# Reshaping an antibody interface on dihydroneopterin aldolase

The surface covered by the binder combined strands, helix segments and loops of dihydroneopterin aldolase from Rhodospirillales. It offered a mix of polar side chains, nonpolar side chains and exposed backbone. The binder was an antibody Fv with a heavy and a light chain.

Target sequence: MRISEATLVLRGFEVQASIGIHDFEKAAPQRLLIDIELTLNSAARPEADHIDHVVDYDFLRTETAKLLTARHYELQETLCHDIAEFCLARSEVRHVSVYSRKPDVYPDCESVGFRLMASK

Starting Fv: VH: EVQLVESGGGLVQPGRSLRLSCTASGFTFGIFHMDWVRQAPGKGLEWVAEIASKFEDYHTEYAESVKGRFTISRDDSKSIVYLQMNSLRTEDTALYYCTRRSQRKARRGPGVVMDVWGKGTTVTVSS VL: DIQMTQSPSSVSASVGDRVTITCRASQSIDYDLNWYQQKPGKAPKLLIYKADSLESGVPSRFSGSGSGTDFTLTISSLQPEDFASYFCQQLYSYPLTFGGGTKVEME

Structure prediction before any mutation:
């Protein structure tokens, strides 16, 4: 069997974020939903069924939380760029897709968001 | 779970000082604006002070009745908000609540709320 | 400062009654009005925000209405757990003033 592509997926990661340019967005943090998909190169393939041999996905959550604690983001585009950057800094990651969205801004929309895809 | 726990209340004489603390847990404290609200015995609620997150440069607002005497501050590394109360008066006697500001989706645009409250700490100013 | 006048200061009611509490602002606050419930010895609990939006987990018998200067909290059919004090708060401008409260007590 030849694996053509392997993807690690974090979907619907809900956080409280200080994000946006509007006065109401600066008056309190808002919900933000984040999806991250990492396409892995062959070097990330596990050689055995053991935690030491798999790509740990906790960093997606912990590094994103660090970014959101360290600064206010004016634009979702900038947050997505920073997430893509720390993902692509890992040797096992070939491609990243990041989708950030604000579910609470508009009463007549499910959400408003930004999606970014990047490769090494 | 999300919690706020106030401490530092007590009995003090008029003209003296007291510092209240509110310890937060279960959420990312540093991004939230924090407020103090007080309630005199048998009376209603009175908003006292607010301190913004670091992203709004820790901007502060005060009720007129406490301005110049009370100072709100925070230590994000410890997840604590403080209320320094100087020149205390008998009318400052109250149960002091710590609360946090959050946002909610609403039909008329997002609304700001105080969604998490502590149990309060009692300050009694009496000779 | 925006004064929030809440009435009545108390109401005696029975289980099943419709209870209406009003809050009036001294100037327009648009829709920036929240309602809280407070039971004896407990912290306030958010019920309604932005005048008419129901907080998650709050029973549908609670509703809010109004805009500008005149606002209403309605309990359509009073339940035993609804005997409490109720407060409005404006969030339009600092200071973030509360109404004087309304105590709903058993007849």
């Amino acid at each position: 069997m030849r694996i053509s592509e392997a993807t690690l997926v974090l979907r619907g990661f809900e956080v409280q974020a200080s994000i946006g340019i509007h006065d109401f967005e600066k008056a309190a943090p808002q919900r933000l939903l984040i999806d991250i998909e990492l396409t892995l190169n062959s070097a990330a393939r596990p050689e055995a069924d053991h935690i030491d041999h798999v790509v740990d996905y906790d960093f997606l959550r912990t590094e994103t939380a660090k970014l959101l604690t360290a600064r206010h983001y004016e634009l979702q585009e900038t947050l997505c760029h920073d997430i893509a950057e720390f993902c692509l800094a890992r040797s096992e990651v070939r491609h990243v897709s990041v989708y950030s969205r604000k579910p609470d801004v508009y009463p007549d929309c499910e959400s408003v968001g930004f999606r970014l895809m990047a490769s090494k | 779970e999300v919690q706020l726990v106030e401490s530092g209340g007590g009995l003090v004489q008029p003209g003296r000082s007291l510092r209240l603390s509110c310890t937060a847990s279960g959420f990312t404290f540093g991004i939230f604006h924090m407020d103090w609200v007080r309630q005199a015995p048998g009376k209603g609620l009175e908003w006292v002070a607010e301190i913004a997150s670091k992203f709004e440069d820790y901007h502060t607002e005060y009720a007129e009745s406490v301005k110049g005497r009370f100072t709100i501050s925070r230590d994000d590394s410890k997840s604590i908000v403080y209320l320094q109360m100087n020149s205390l008066r008998t009318e400052d006697t109250a149960l002091y609540y710590c609360t946090r500001r959050s946002q909610r989706k609403a039909r008329r645009g997002p609304g700001v709320v105080m969604d998490v409250w502590g149990k309060g700490t009692t300050v009694t100013v009496s000779s | 400062d925006i004064q929030m006048t809440q009435s009545p200061s108390s109401v005696s009611a029975s289980v099943g009654d419709r209870v209406t509490i009003t809050c009036r602002a001294s100037q327009s606050i648009d829709y920036d009005l929240n309602w809280y419930q407070q039971k004896p010895g407990k912290a306030p609990k958010l019920l309604i925000y932005k005048a008419d939006s129901l907080e998650s987990g709050v029973p549908s018998r609670f509703s809010g209405s109004g805009s500008g200067t005149d606002f209403t909290l309605t309990i359509s059919s009073l339940q035993p757990e609804d005997f409490a004090s109720y407060f409005c708060q404006q969030l339009y401008s600092y200071p973030l003033t509360f109404g004087g409260g309304t105590k709903v007590e058993m007849e």

All structures and binding effects here were model predictions, and experiments might show something different. Residues are numbered sequentially along each chain, without an antibody numbering scheme. Each candidate was made by applying one or more swaps to the incumbent, the best design so far, and was then compared with it.

## The heavy-chain loops and the surface around target P29

With heavy Q103M, the binder was predicted to rank above the incumbent. In CDR-H3, the glutamine had hydrogen-bonded to the backbone of target F24 and A28 and rested against A28 and Q30. Methionine gave up those bonds but lay against target F24, Q30, D104 and V105, while its backbone bonded to that of P29. A flexible, nonpolar side chain probably suited the space beside F24 and V105 better than an amide. The swap was carried forward.

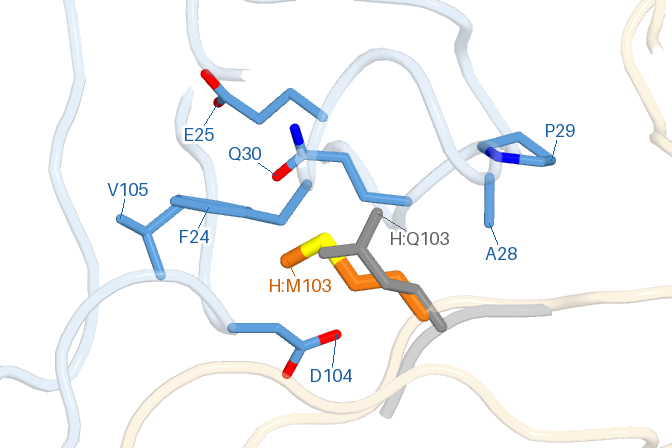
Heavy Q103M, with the old side chain in gray, the new one in orange, and target residues including F24, Q30, D104 and V105 in blue. The close-ups each come from a single predicted structure, whose polar contacts are dashed; only those that persist from model to model count as bonds in the text.

The heavy F55T candidate was computed to bind more loosely than the incumbent. The CDR-H2 phenylalanine had spanned target S18, A70, R71 and H72. Threonine added a hydrogen bond to S18 but no longer reached A70. Heavy K54 also lost its bond to the target T69 backbone, and heavy I31 traded target A17 for T69. The new bond apparently could not make up for the ring's broad surface.

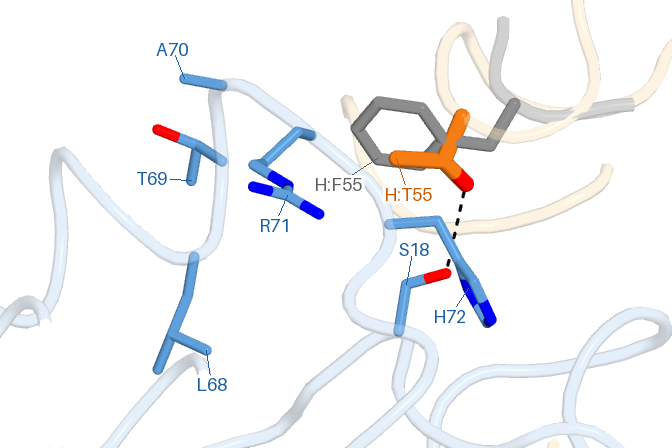
Heavy F55T beside target S18, T69, A70, R71 and H72.

In this model, heavy H33W appeared to leave the binder worse at binding the target. Both histidine and tryptophan at this CDR-H1 position bonded to the backbone of target K26 and sat against A27, so the contacts did not explain the decline.

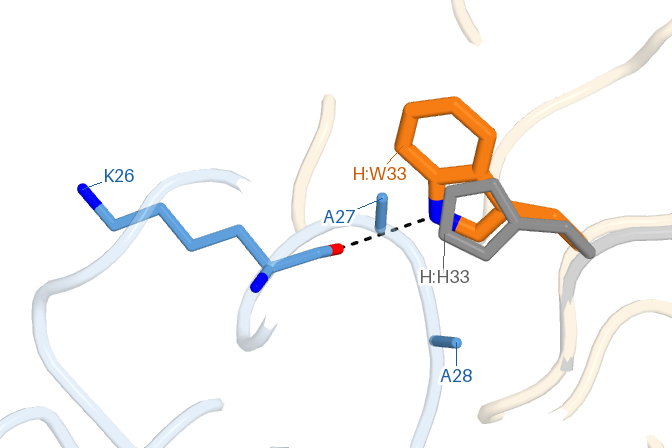
Heavy H33W beside target K26, A27 and A28.

Per the model, binding after heavy F32G moved downward relative to the incumbent. The CDR-H1 ring had covered target Q16 and P29, whereas glycine only grazed P29. Aromatic rings pack well against proline, and losing that fit likely outweighed a new contact between heavy I31 and target S18. Glycine may also have loosened the loop.

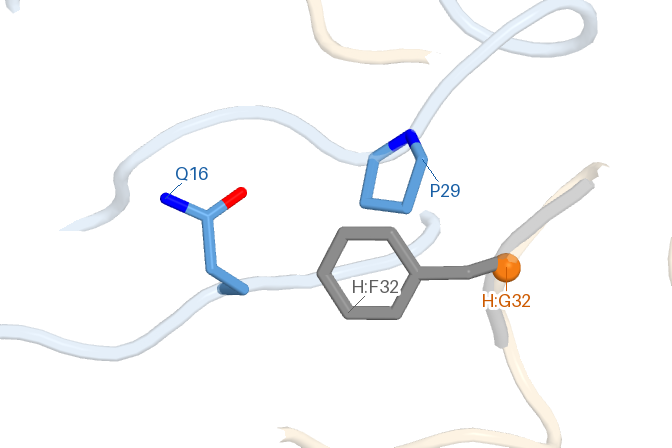
Heavy F32G beside target Q16 and P29.

Benchmarked against the incumbent, the candidate with heavy S102F and A106G ranked higher for predicted binding. In CDR-H3, serine had merely brushed target A28 and P29, while phenylalanine lay across Q16, P29, Q30 and R31. Heavy position 106 stayed at the fringe of target P107, and heavy P110 lost its contact with target V105. The ring plausibly filled underused space, although neither swap was tested alone. Both were carried forward.

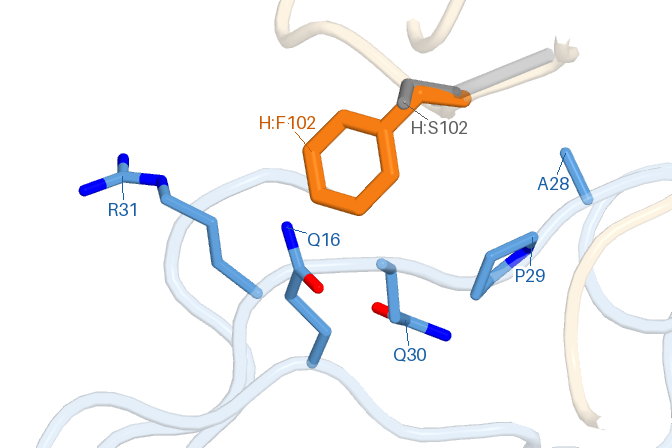
Heavy S102F among target Q16, P29, Q30 and R31.

## CDR-H2, CDR-H3 and CDR-L3

With heavy F55M, R101N and K105V, the binder was predicted to rank far below the incumbent. Heavy F55 had covered the patch around target H72, while heavy R101 in CDR-H3 had only skimmed target A27, A28 and P29. Heavy K105, also in CDR-H3, had bonded to the backbone of target P103 and C109 and leaned on D104 and P107. The candidate could not be placed reliably on the target, so its new contacts were unknown.

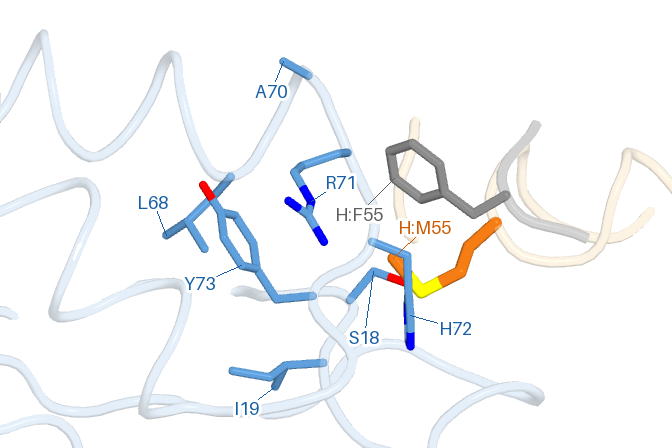
Heavy F55M, overlaid on the earlier design's pose, near target S18, A70, R71 and H72.

The candidate with heavy F55S, R101L and K105V was computed to bind far more loosely than the incumbent. Its position on the target was also uncertain. Like the previous candidate, it removed the ring at heavy 55 and the charge at heavy 101, and put valine, whose side chain cannot hydrogen-bond, at heavy 105. Disturbing separate anchors together may have undone the interface, but no single swap could be blamed.

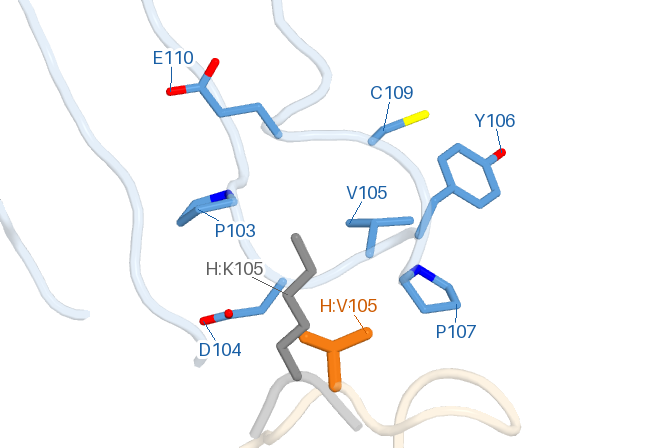
Heavy K105V beside target P103, D104, P107 and C109.

In this model, heavy G109A, heavy V112I and light Y94P together appeared to leave the binder better at binding. In CDR-H3, isoleucine rested on target A28 as valine had, and alanine gave up the glycine's faint touch on target P107. Light position 94, in CDR-L3, had no lasting target contact before or after. Heavy P110 regained target V105, while heavy E56 eased away from target K26. Alanine and proline restrict backbone motion, so a change in loop shape was possible, but the contacts gave no clear explanation. All three swaps entered the incumbent.

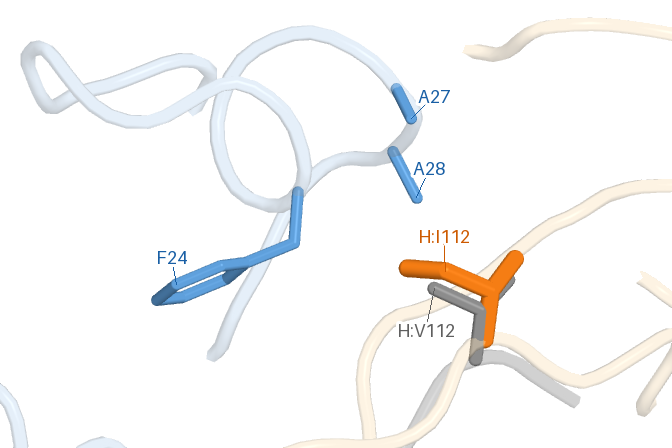
Heavy V112I beside target F24, A27 and A28.

## Around the target's helices

Per the model, heavy K54Y moved binding downward from the incumbent. The CDR-H2 lysine had hydrogen-bonded to the backbone of target T69, in a helix, and tyrosine found no stable partner on the target. A flexible side chain ending in an amine probably reached that backbone more easily than a rigid ring could.

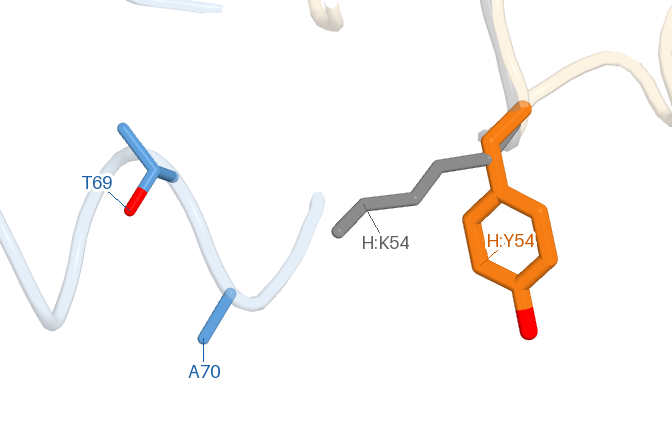
Heavy K54Y beside target T69 and A70.

Set against the incumbent, the candidate with heavy H33Y, E56Q and M103Q ranked lower for predicted binding. Tyrosine stayed against target A27 but lacked the bonds that histidine by then made to the backbone of K26 and A27. In CDR-H2, heavy Q56 settled against target K26, which the glutamate had only grazed. Heavy Q103 kept target F24, Q30 and the backbone bond with P29, but lost D104 and V105. That loss fitted the earlier preference for methionine, though the other swaps may have contributed.

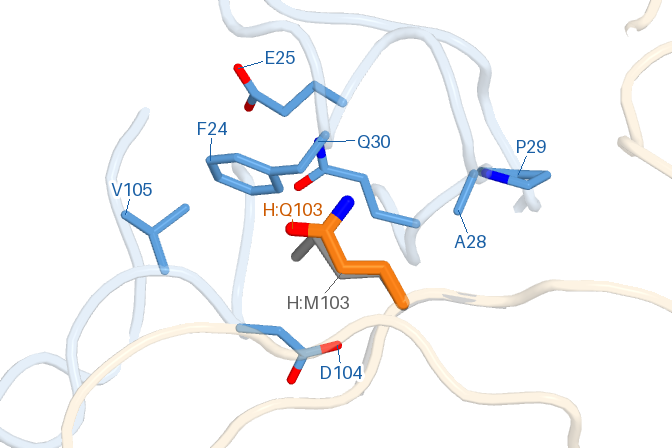
Heavy M103Q among target F24, P29, Q30, D104 and V105.

With heavy T28G and R101Y, the binder was expected to rank below the incumbent. The CDR-H1 threonine had pressed against target T69, whereas glycine made only a glancing contact with Q16. Tyrosine, like the arginine before it, hardly engaged target A27, A28 and P29. The pair thus removed packing and added none, a plausible cause, although the lost charge might also have mattered.

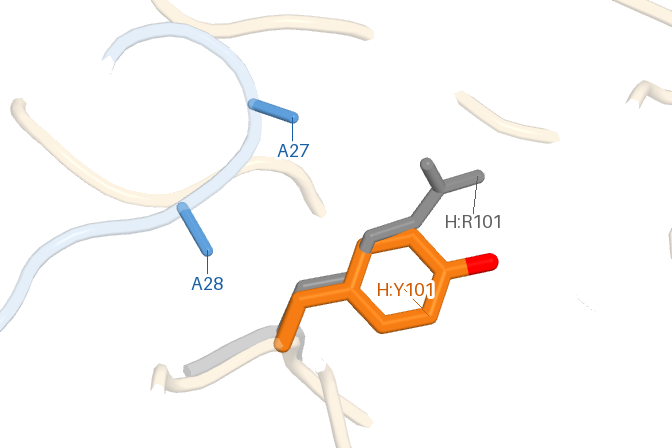
Heavy R101Y beside target A27 and A28.

The candidate with heavy K54A and P110L came out far looser than the incumbent in modelled binding. Alanine lost the lysine's bond to the target T69 backbone. In CDR-H3, leucine kept the proline's contacts with target F24 and V105 and added D104, while heavy M103 left D104 and picked up target E25 and A28. The missing bond and a less constrained loop may both have counted. Fresh contacts alone were no guarantee of a better prediction.

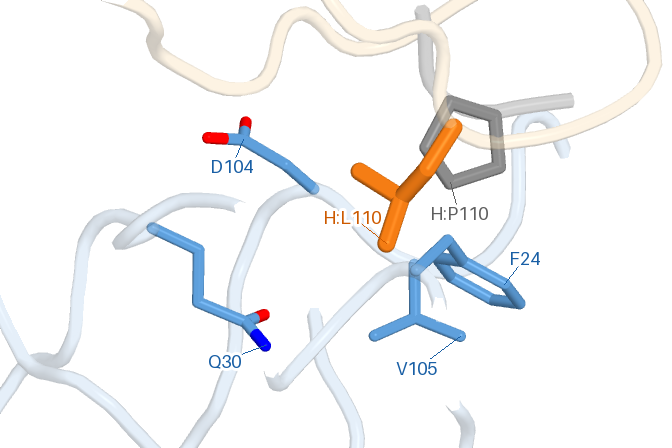
Heavy P110L among target F24, Q30, D104 and V105.

## Around target Q16 and S18

In this model, heavy H33K with heavy R100H appeared to leave binding no better or worse. Lysine lost the histidine's bonds to the backbone of target K26 and A27, and heavy position 100 in CDR-H3 lost a faint contact with target Q16. Meanwhile, heavy T28 gained hydrogen bonds to target Q16, and heavy I31 reached target T69. These gains may have offset the losses. The incumbent stayed in place.

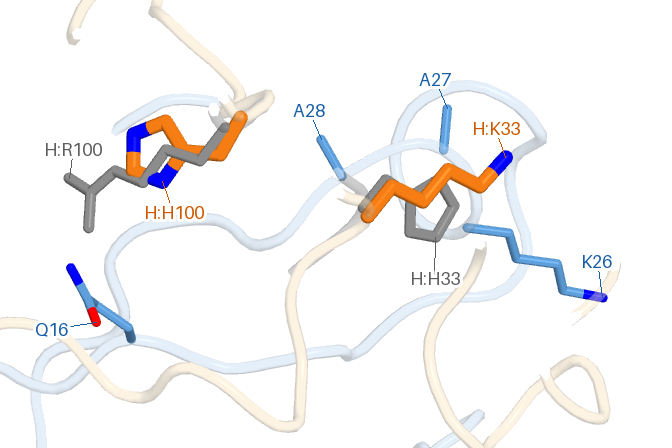
Heavy H33K and R100H with target Q16, K26, A27 and A28.

Per the model, binding after heavy F55V fell below that of the incumbent. Valine kept target H72 but lost S18, A70 and R71. Heavy I31 picked up target S18, and heavy K54 lost its bond to target T69, as it had with heavy F55T. Since both threonine and the similarly shaped but nonpolar valine fell short, this patch seemed to reward the ring's size and shape more than hydrophobicity alone.

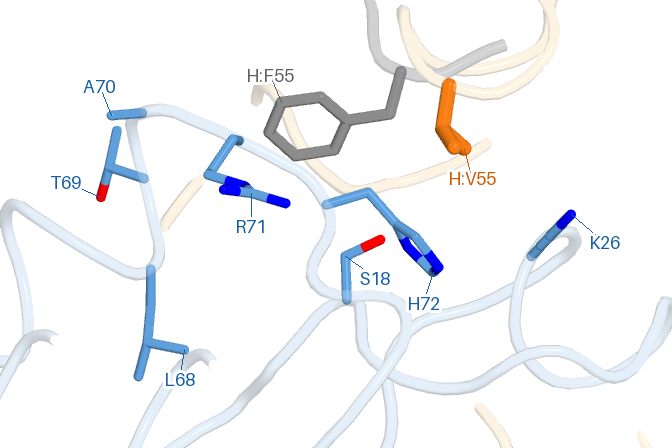
Heavy F55V beside target S18, A70, R71 and H72.

Compared with the incumbent, the heavy F102R candidate ranked far lower for predicted binding. The ring's packing across target Q16, P29, Q30 and R31 gave way to a positive charge close to R31. Lost packing and repulsion between the arginines probably acted together.

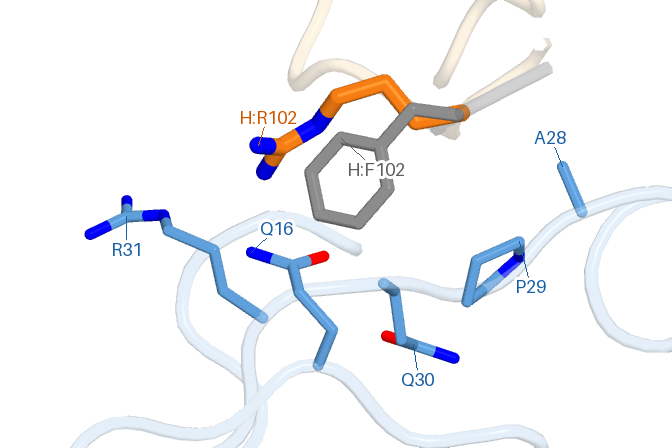
Heavy F102R among target Q16, P29, Q30 and R31.

## The interface as a whole

The best design carried heavy S102F, Q103M, A106G, G109A and V112I, together with light Y94P. It ranked far above the starting Fv for predicted binding, and its interface was modelled with confidence.

Final Fv: VH: EVQLVESGGGLVQPGRSLRLSCTASGFTFGIFHMDWVRQAPGKGLEWVAEIASKFEDYHTEYAESVKGRFTISRDDSKSIVYLQMNSLRTEDTALYYCTRRFMRKGRRAPGIVMDVWGKGTTVTVSS VL: DIQMTQSPSSVSASVGDRVTITCRASQSIDYDLNWYQQKPGKAPKLLIYKADSLESGVPSRFSGSGSGTDFTLTISSLQPEDFASYFCQQLYSPPLTFGGGTKVEME

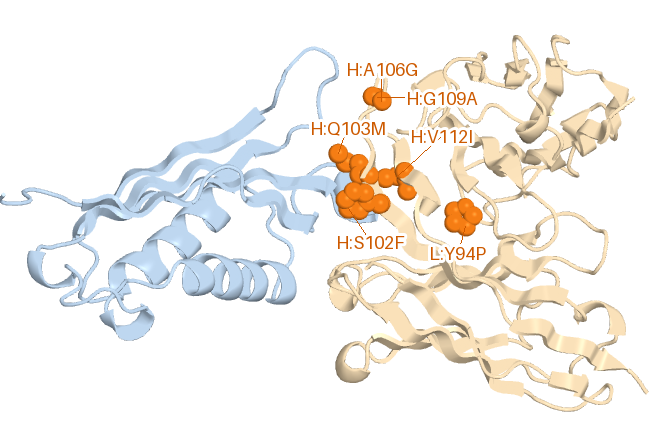
The final complex, with the target in pale blue, the binder in pale orange, and side chains that differ from the start as orange spheres.

The predictions favored an interface carried by the heavy chain. In CDR-H3, they preferred phenylalanine at heavy 102 over target P29 and R31, and methionine at heavy 103 reaching target F24 and V105. They also favored keeping the aromatic rings of heavy F32, on target Q16 and P29, and heavy F55, between target S18 and H72, along with heavy K54 as a hydrogen-bond donor to the target T69 backbone.

Support for other positions came only from combined swaps. Those results were consistent with keeping heavy K105 bonded to the backbone of the target loop from P103 to C109, and heavy T28, P110 and I112 for packing. Heavy position 33 accepted lysine alongside heavy R100H, but candidates with larger rings there ranked lower.

The predictions argued against short side chains at heavy 32 or 55, against replacing several anchoring residues together, and strongly against arginine at heavy 102, next to target R31.